Side-chain swaps in a minibinder against a cytosine methyltransferase

The target was a protein from Enterobacterales annotated as a cytosine methyltransferase, and the sequence used may represent just one domain.

Target sequence: MNHTVQPQRALRKAMPQAEQKLWRYLRNRNVCGAKFRRQHPVGGYIVDFACIERSLIVELDGGQHNTPEDQAYDARRTAYLQRCGWRVIRFWNHQVFNEFEAVMAEIYRCLMLAR

Starting minibinder, 93 residues: PEFLKKYAGKKELTDKQIDKLVDFMIEAAEKGIAVSEMIKPLKKALKNQQEQIMKKMEEKLAEKYGDDPKGKEKILTLLANVMMRIDLVILSQ

Computed backbone of the complex, before any changes:
């Protein structure tokens, strides 16, 4: 039950490899001059990456949430973010590793359209 | 094109040179011609003046595709891919 002390602490300290890879490219205004922030709070939610000036949220997903409660939480979160004016795009973690050019192309496209 | 050789290795292009480069990139995208490797020798200028170049792209496409927003988006997507590939080369170094 509570072998979670060490693994849970390690998980909280570790950044997922997909998030680390994408951040290497999004940081320091390297993409379209856009300022991205990691783990950014928006109205009680924490999003993976946010560009405030372009109203773009980029999120990474490592698995599918299959319970109705998980799906309802995700739907409420997405609806809230959209009501606040954010464009939300999502990628699977495996896309970041195996389809990285397509992930970046979509981010570039969204940033160029959000002028 | 011969102007690509002339501009190779430059860190900064004039506004006239950017105008000509953007015209070339838009025409190539419209014809389905892949230009990422052809403009790779201009990577320094493309990175240093990325915002200026993207602004010129948008201005020209707004003029050319003012009544065709789907056509504008299609060409912008192709050009975004070109700029993305140049940046990935630079950022991977």
């Amino acid at each position: 039950m509570n072998h979670t002390v060490q693994p849970q602490r390690a998980l909280r300290k570790a950044m997922p490899q997909a998030e680390q890879k994408l951040w290497r490219y999004l940081r320091n205004r390297n993409v379209c001059g856009a300022k991205f922030r990691r783990q950014h709070p928006v109205g009680g939610y924490i999003v993976d990456f946010a560009c405030i000036e372009r109203s773009l949220i980029v999120e990474l997903d490592g698995g599918q949430h299959n319970t109705p409660e998980d799906q309802a939480y995700d739907a409420r979160r997405t609806a809230y973010l959209q009501r606040c004016g954010w464009r939300v795009i999502r990628f699977w973690n495996h896309q970041v590793f195996n389809e990285f050019e397509a992930v970046m192309a979509e981010i570039y496209r969204c940033l160029m359209l959000a002028r | 094109p011969e102007f690509l050789k002339k501009y190779a290795g430059k860190k900064e292009l004039t506004d006239k040179q950017i105008d000509k480069l953007v015209d070339f990139m838009i025409e190539a995208a419209e014809k389905g011609i892949a230009v990422s490797e052809m403009i790779k020798p201009l990577k320094k200028a493309l990175k240093n003046q990325q915002e200026q170049i993207m602004k010129k792209m948008e201005e020209k496409l707004a003029e050319k595709y003012g009544d065709d927003p789907k056509g504008k988006e299609k060409i912008l997507t192709l050009l975004a891919n070109v700029m993305m590939r140049i940046d990935l080369v630079i950022l991977s170094q």

The site was a mostly helical surface of the target. One stretch supplied Arg24 and Tyr25, followed by the loop residues Arg27 and Asn30. Another supplied Phe100, Glu101, Met104, Ala105, Tyr108, Arg109, Met112 and Leu113.

All structures and binding outcomes here were computed predictions, and none was measured experimentally. Each round applied one or two swaps to the incumbent, meaning the best design up to that point.

Round 1. When L76N and D87E were made in the starting binder, predicted binding went down. Both swaps lay in binder helix 5, one making a hydrophobic side chain polar and the other lengthening an acid. Neither the start nor the variant could be placed reliably on the target, so contacts offered no explanation. The start remained the incumbent.

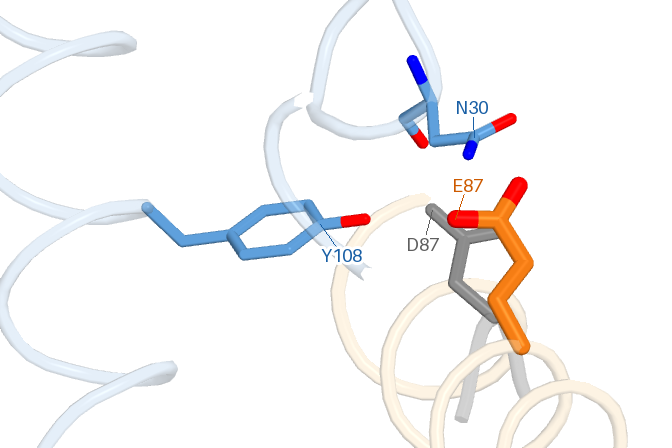
D87E near target Asn30 and Tyr108, with the old side chain gray, the new one orange and target residues blue. In every panel, a dashed line is a polar contact in that particular model; some don't hold up in repeat predictions, and the text doesn't count them.

Round 2. Adding M83E was predicted to tighten binding, and the variant became the incumbent. The binder now took a well-defined position, with Glu83 of helix 5 resting against target Tyr108 and Met112. No salt bridge was seen for the new acid. Plausibly its methylene groups provided packing while its charged tip stayed in water, favoring one orientation of the helix.

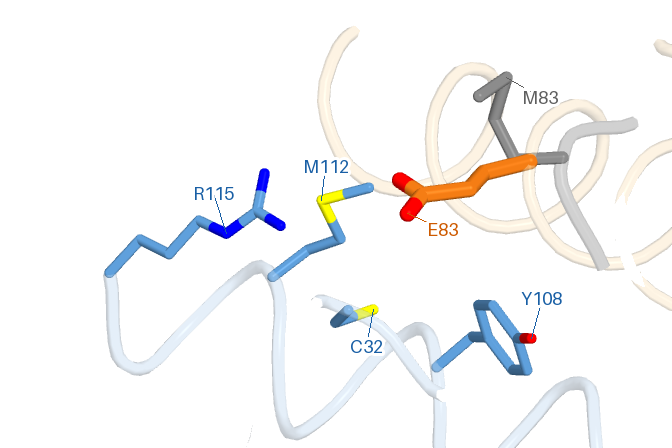
M83E with target Cys32, Tyr108, Met112 and Arg115.

Round 3. In the presence of P1S, modelled binding appeared essentially unaffected. Neither proline nor serine at the binder's N-terminus made lasting contact with the target, and the swap was not kept.

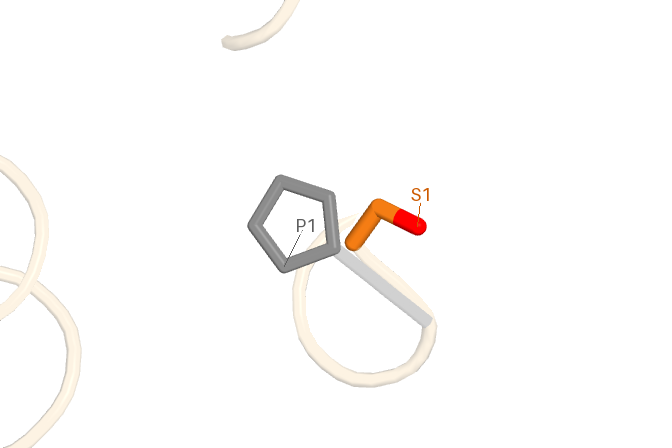
P1S, with the old binder overlaid on the new pose and no target residue near enough to draw.

Round 4. Scoring of R85S placed its predicted binding about level with the incumbent, which stayed. Serine gave up the salt bridge from Arg85 in helix 5 to target Glu101, while binder Leu88 picked up contact with target Met104. The extra packing may have offset the loss, or the bridge may have contributed little in this design.

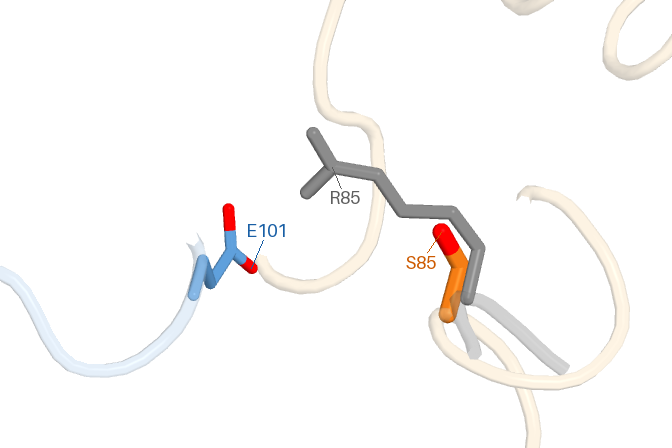
R85S beside target Glu101.

Round 5. Modeling suggested that, upon E83F and M84L, the binder lost a great deal of affinity, and the pair was dropped. Glu83 had lain against target Tyr108 and Met112, and its helix neighbor Met84 against Met104, Ala105 and Tyr108. The variant had no dependable placement. Branched leucine may have fitted poorly where flexible methionine had nestled, but the removal of the acid at 83 could also have mattered.

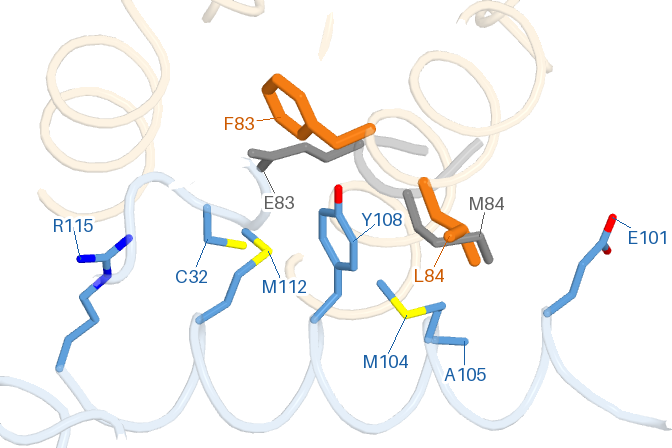
M84L and E83F with target Cys32, Glu101, Met104, Ala105, Tyr108, Met112 and Arg115.

Round 6. Next came L76R with E83F. The pair hurt predicted binding and was rejected. Arg76 still touched target Leu113, as leucine had, while Phe83 kept target Tyr108 but lost Met112. Either that loss or a charge beside a hydrophobic residue could have been costly. Because this variant still docked with Phe83, M84L probably shared in the larger decline of round 5.

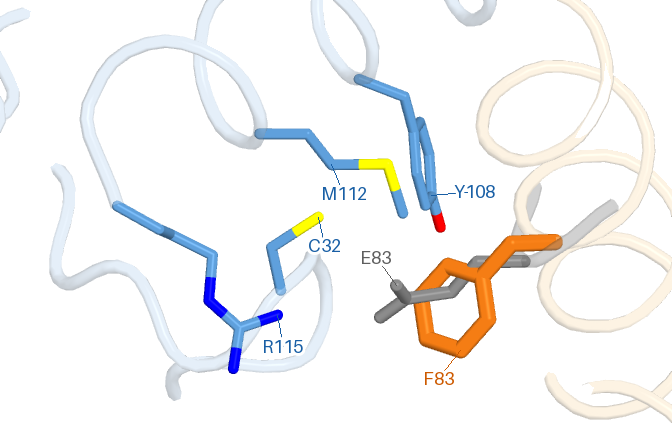
E83F with target Cys32, Tyr108, Met112 and Arg115.

Round 7. When A80V was made, computed binding stayed roughly put, and alanine was retained. Ala80, in helix 5, had met target Tyr108, Arg109 and Met112, whereas valine met only Tyr108 and Met112. Binder Glu83 also came away from Tyr108, and Leu88 reached target Met104. The interface seemed to absorb a little extra bulk by trading contacts.

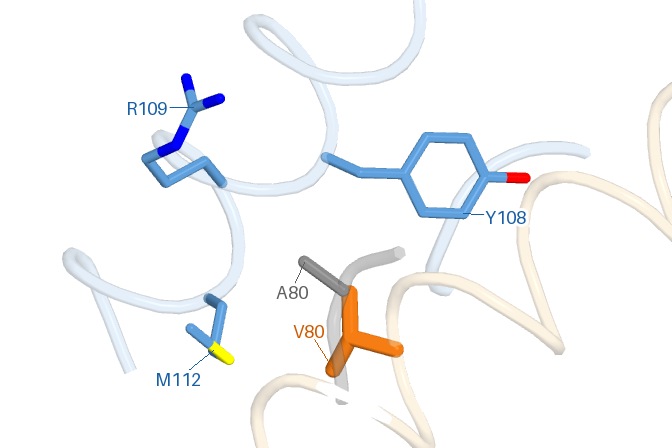
A80V among target Tyr108, Arg109 and Met112.

Round 8. Adding T77E and L91I, both in helix 5, was predicted to weaken binding, so neither was kept. Thr77 had grazed target Arg109, but glutamate formed no stable contact despite its complementary charge. Ile91 preserved leucine's packing with target Tyr25 and Asn30 and added Arg24, while binder Leu88 gained target Met104. These contacts did not readily explain the decline.

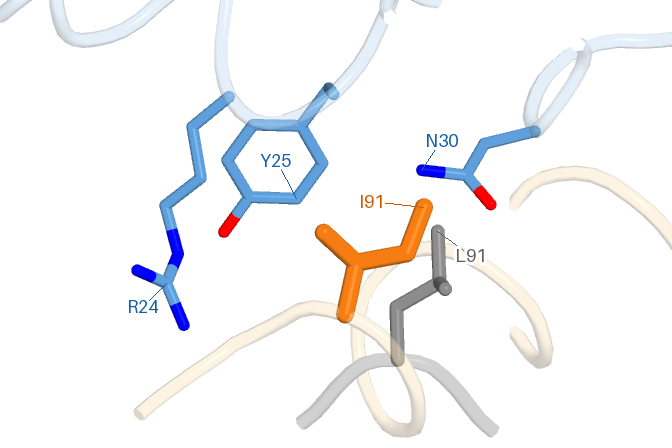
L91I with target Arg24, Tyr25 and Asn30.

Round 9. With A80Y and L91I present, modelled binding appeared diminished, and the incumbent stood. Ile91 kept leucine's partners, but Tyr80 held only target Met112, and binder positions 80, 83 and 87 all stopped packing against target Tyr108. Binder Ser36 and Arg85 gained contacts with target Glu101, as did Leu88 with Met104. The large ring may have levered the helix off Tyr108, although L91I was never tested alone and could have contributed.

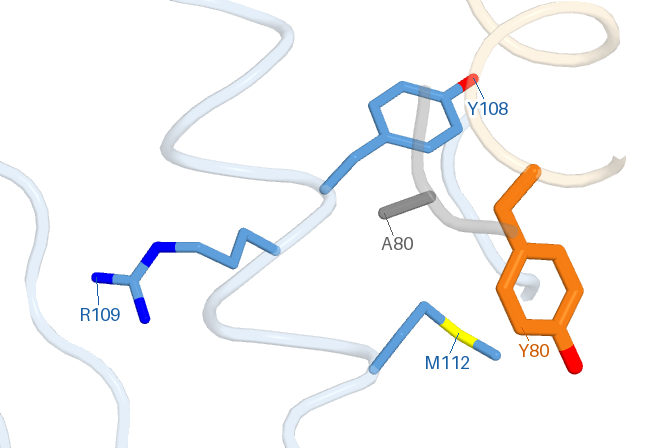
A80Y among target Tyr108, Arg109 and Met112.

Round 10. Scoring of L88R put its predicted binding far below the incumbent's, and it was discarded. Leu88 in helix 5 had leaned on target Tyr25 and Glu101, and with arginine the binder no longer settled into a clear position. The likely cause was a long, charged side chain forced toward the hydrophobic surface of target Tyr25, Phe100 and Met104, a cost that nearby Glu101 apparently could not repay.

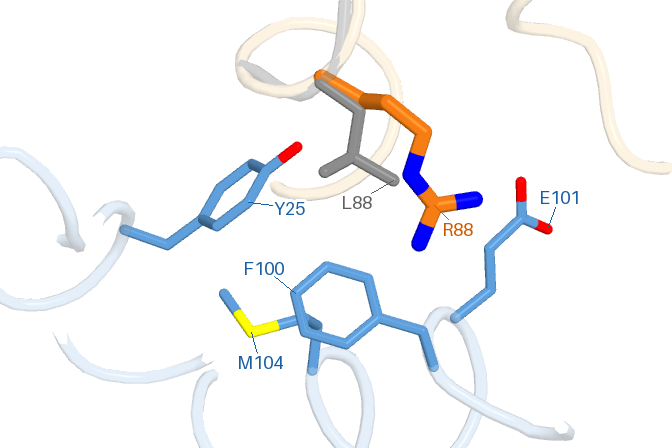
L88R, with the variant overlaid on the earlier design's pose, beside target Tyr25, Phe100, Glu101 and Met104.

Round 11. Modeling suggested that A80V with M84W cost the binder much of its affinity, and the pair was set aside. A reliable docking arrangement disappeared, and with it the contacts of Ala80 and Met84 around target Tyr108. Since A80V alone had been tolerated, tryptophan was the probable cause. Its rigid rings were presumably too large for methionine's place against target Met104, Ala105 and Tyr108.

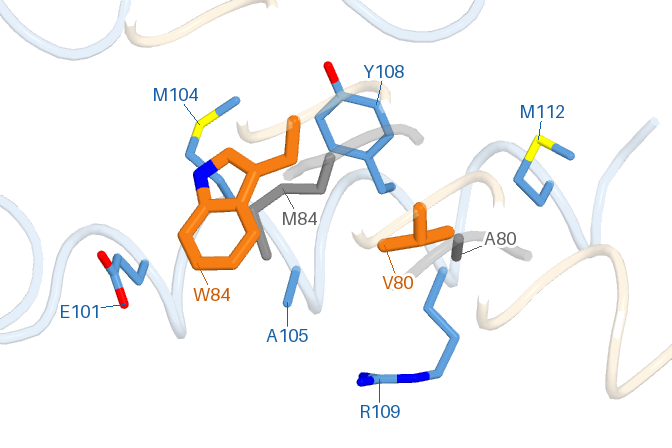
M84W and A80V with target Glu101, Met104, Ala105, Tyr108, Arg109 and Met112.

Round 12. This round paired R85K with L88I. They helped predicted binding and were carried forward. Lys85 kept the salt bridge to target Glu101 and also packed against it, while Ile88 added target Phe100 and Met104 to leucine's Tyr25 and Glu101. Binder Ala34 now touched Glu101, and Val35 and Ser36 made backbone hydrogen bonds to it, though Ala80 lost target Met112. The reshaped side chains may have let the binder sit closer around Glu101, but the credit could not be divided between them.

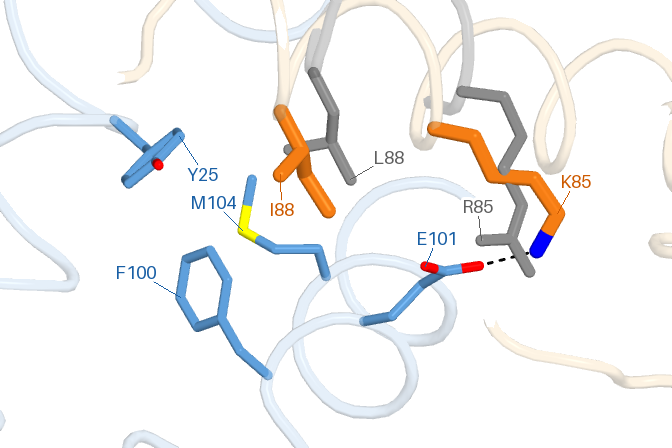
L88I and R85K with target Tyr25, Phe100, Glu101 and Met104.

Round 13. When M57A and S92E were made, predicted binding went up, giving a new incumbent. Position 57 in binder helix 4 had no persistent target contact before or after, and loop position 92 only brushed target Tyr25 either way. Binder Lys85 lost its packing against target Glu101 but kept the salt bridge. The contacts did not account for the gain, though longer-range attraction between Glu92 and target Arg24 was one possibility.

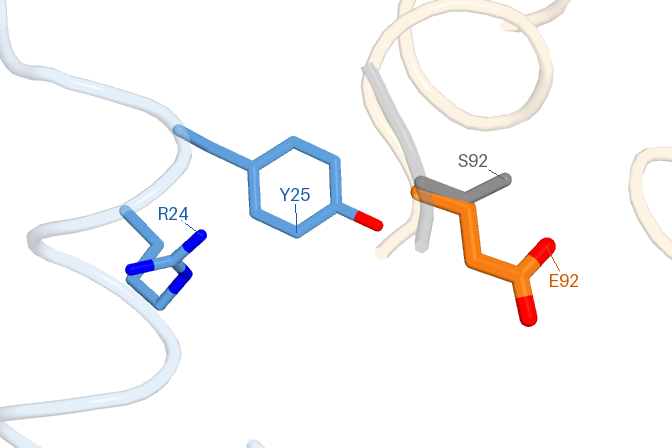
S92E near target Arg24 and Tyr25.

Round 14. Adding A80G and I88V left expected binding little different, and neither was adopted. In the current incumbent's model, Ala80 lay against target Tyr108 and, once again, Met112; glycine only skimmed them. Val88 lost isoleucine's contact with target Glu101 but retained its packing with Phe100 and Met104 and its backbone hydrogen bond to Tyr25. Preserving that hydrophobic patch may have been enough.

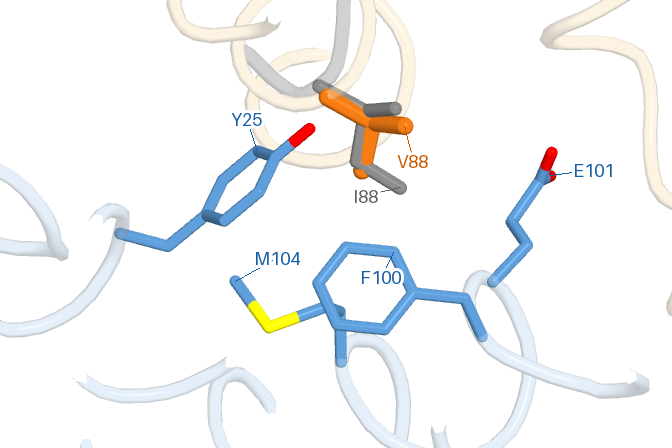
I88V with target Tyr25, Phe100, Glu101 and Met104.

Round 15. In the presence of P69E, computed binding appeared about the same, so proline stayed. This binder loop position did not engage the target with either residue, which probably left the added charge facing solvent.

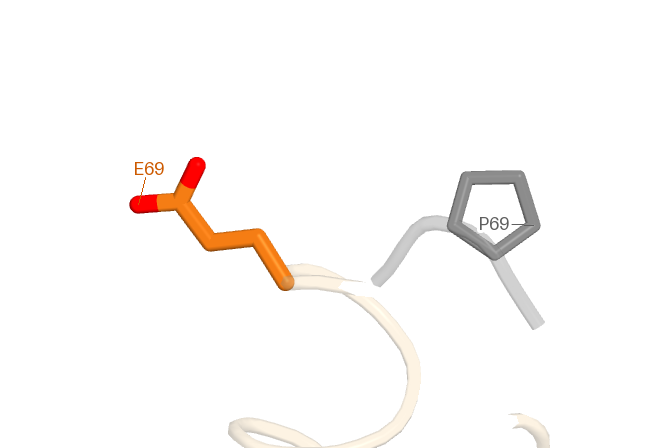
P69E, with the old binder overlaid on the new pose and no target residue within drawing range.

Round 16. Scoring of A80E with L91A placed predicted binding far below that of the incumbent, which was retained. Glu80 kept target Met112 but lost Tyr108, and Ala91 kept target Tyr25 but lost Asn30. Binder Glu92 gained a hydrogen bond to Tyr25 as the one from position 88 disappeared. A charge in a snug spot and a truncated hydrophobic side chain may have loosened both ends of the interface, though their effects were not separated.

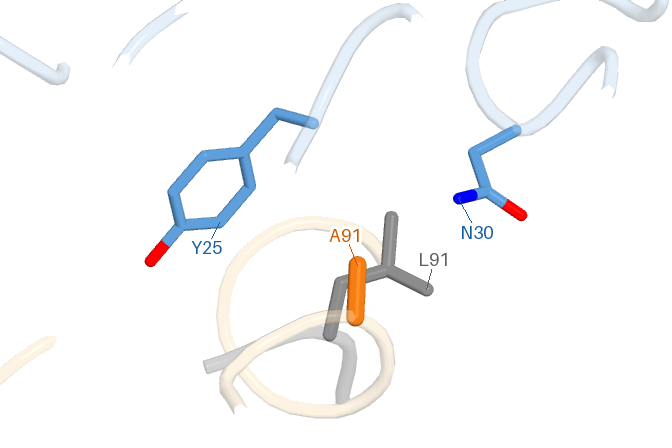
L91A beside target Tyr25 and Asn30.

Round 17. Modeling suggested that, upon A34K and K85L, the binder lost affinity, and both were dropped. Lys34, in a binder loop, kept alanine's contact with target Glu101 and added Ala102, but formed no salt bridge. Leu85 touched Glu101 without being able to pair with its charge. Leaving that acid without its ionic partner was a plausible cause, as was crowding at position 34.

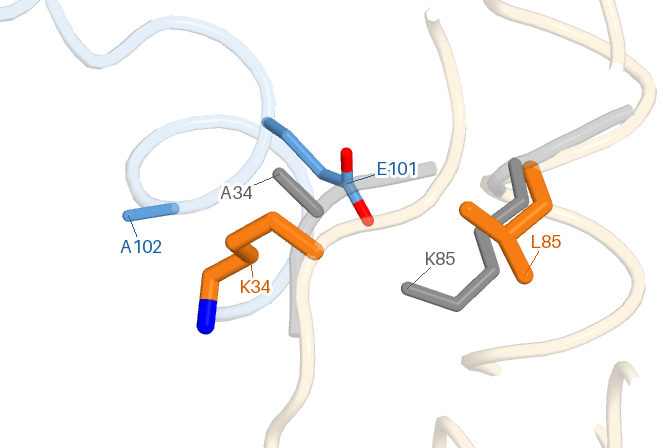
A34K and K85L with target Glu101 and Ala102.

Round 18. This round tried the reversions K85R and E92S. They hurt predicted binding, and the incumbent held. Arg85 kept the salt bridge to target Glu101 and packed against that residue, as did binder Ser36. Ser92, like glutamate, merely grazed target Tyr25. The contacts did not explain the drop, which suggested only that Lys85, Glu92 or both were useful.

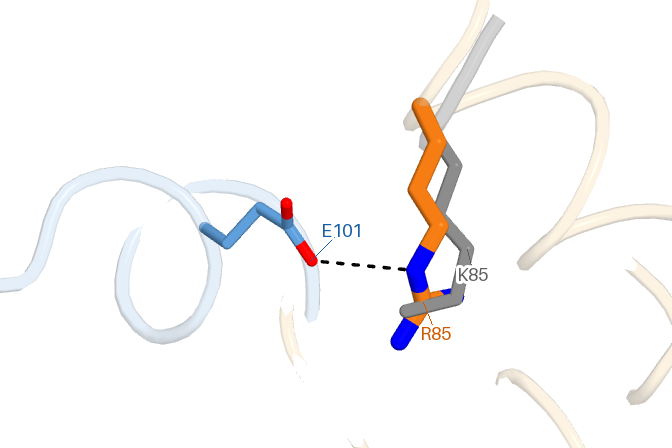
K85R beside target Glu101.

The best design overall came from round 13 and carried M57A, M83E, R85K, L88I and S92E. Its predicted binding was far better than the start's, and its interface was modelled with confidence.

Final sequence: PEFLKKYAGKKELTDKQIDKLVDFMIEAAEKGIAVSEMIKPLKKALKNQQEQIMKKAEEKLAEKYGDDPKGKEKILTLLANVEMKIDIVILEQ

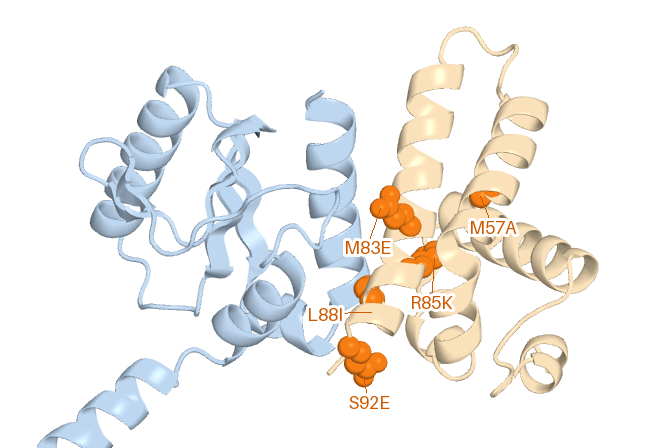
The whole final complex, with the target pale blue, the binder pale orange and side chains that differ from the start shown as orange spheres.

Against this target, the predictions favored a helix presenting moderately sized hydrophobic side chains: Met84 toward target Met104, Ala105 and Tyr108, Ile88 toward Phe100 and Met104, and Leu91 toward Tyr25 and Asn30. Beside target Tyr108 they favored a small residue at binder position 80 and glutamate at 83, the only swap that helped when tried alone. Binder Asp87 also hydrogen-bonded to that tyrosine. Target Glu101 was held by a salt bridge from Lys85 and by the backbone of Val35 and Ser36. Binder Glu92 and Ala57 were favored as a pair, for unclear reasons.

The predictions argued most clearly against arginine at binder position 88 and tryptophan at 84. On the less certain evidence of paired swaps, they also discouraged bulk or charge at 80, phenylalanine at 83, leucine at 84 or 85, and replacing the leucines at 76 and 91.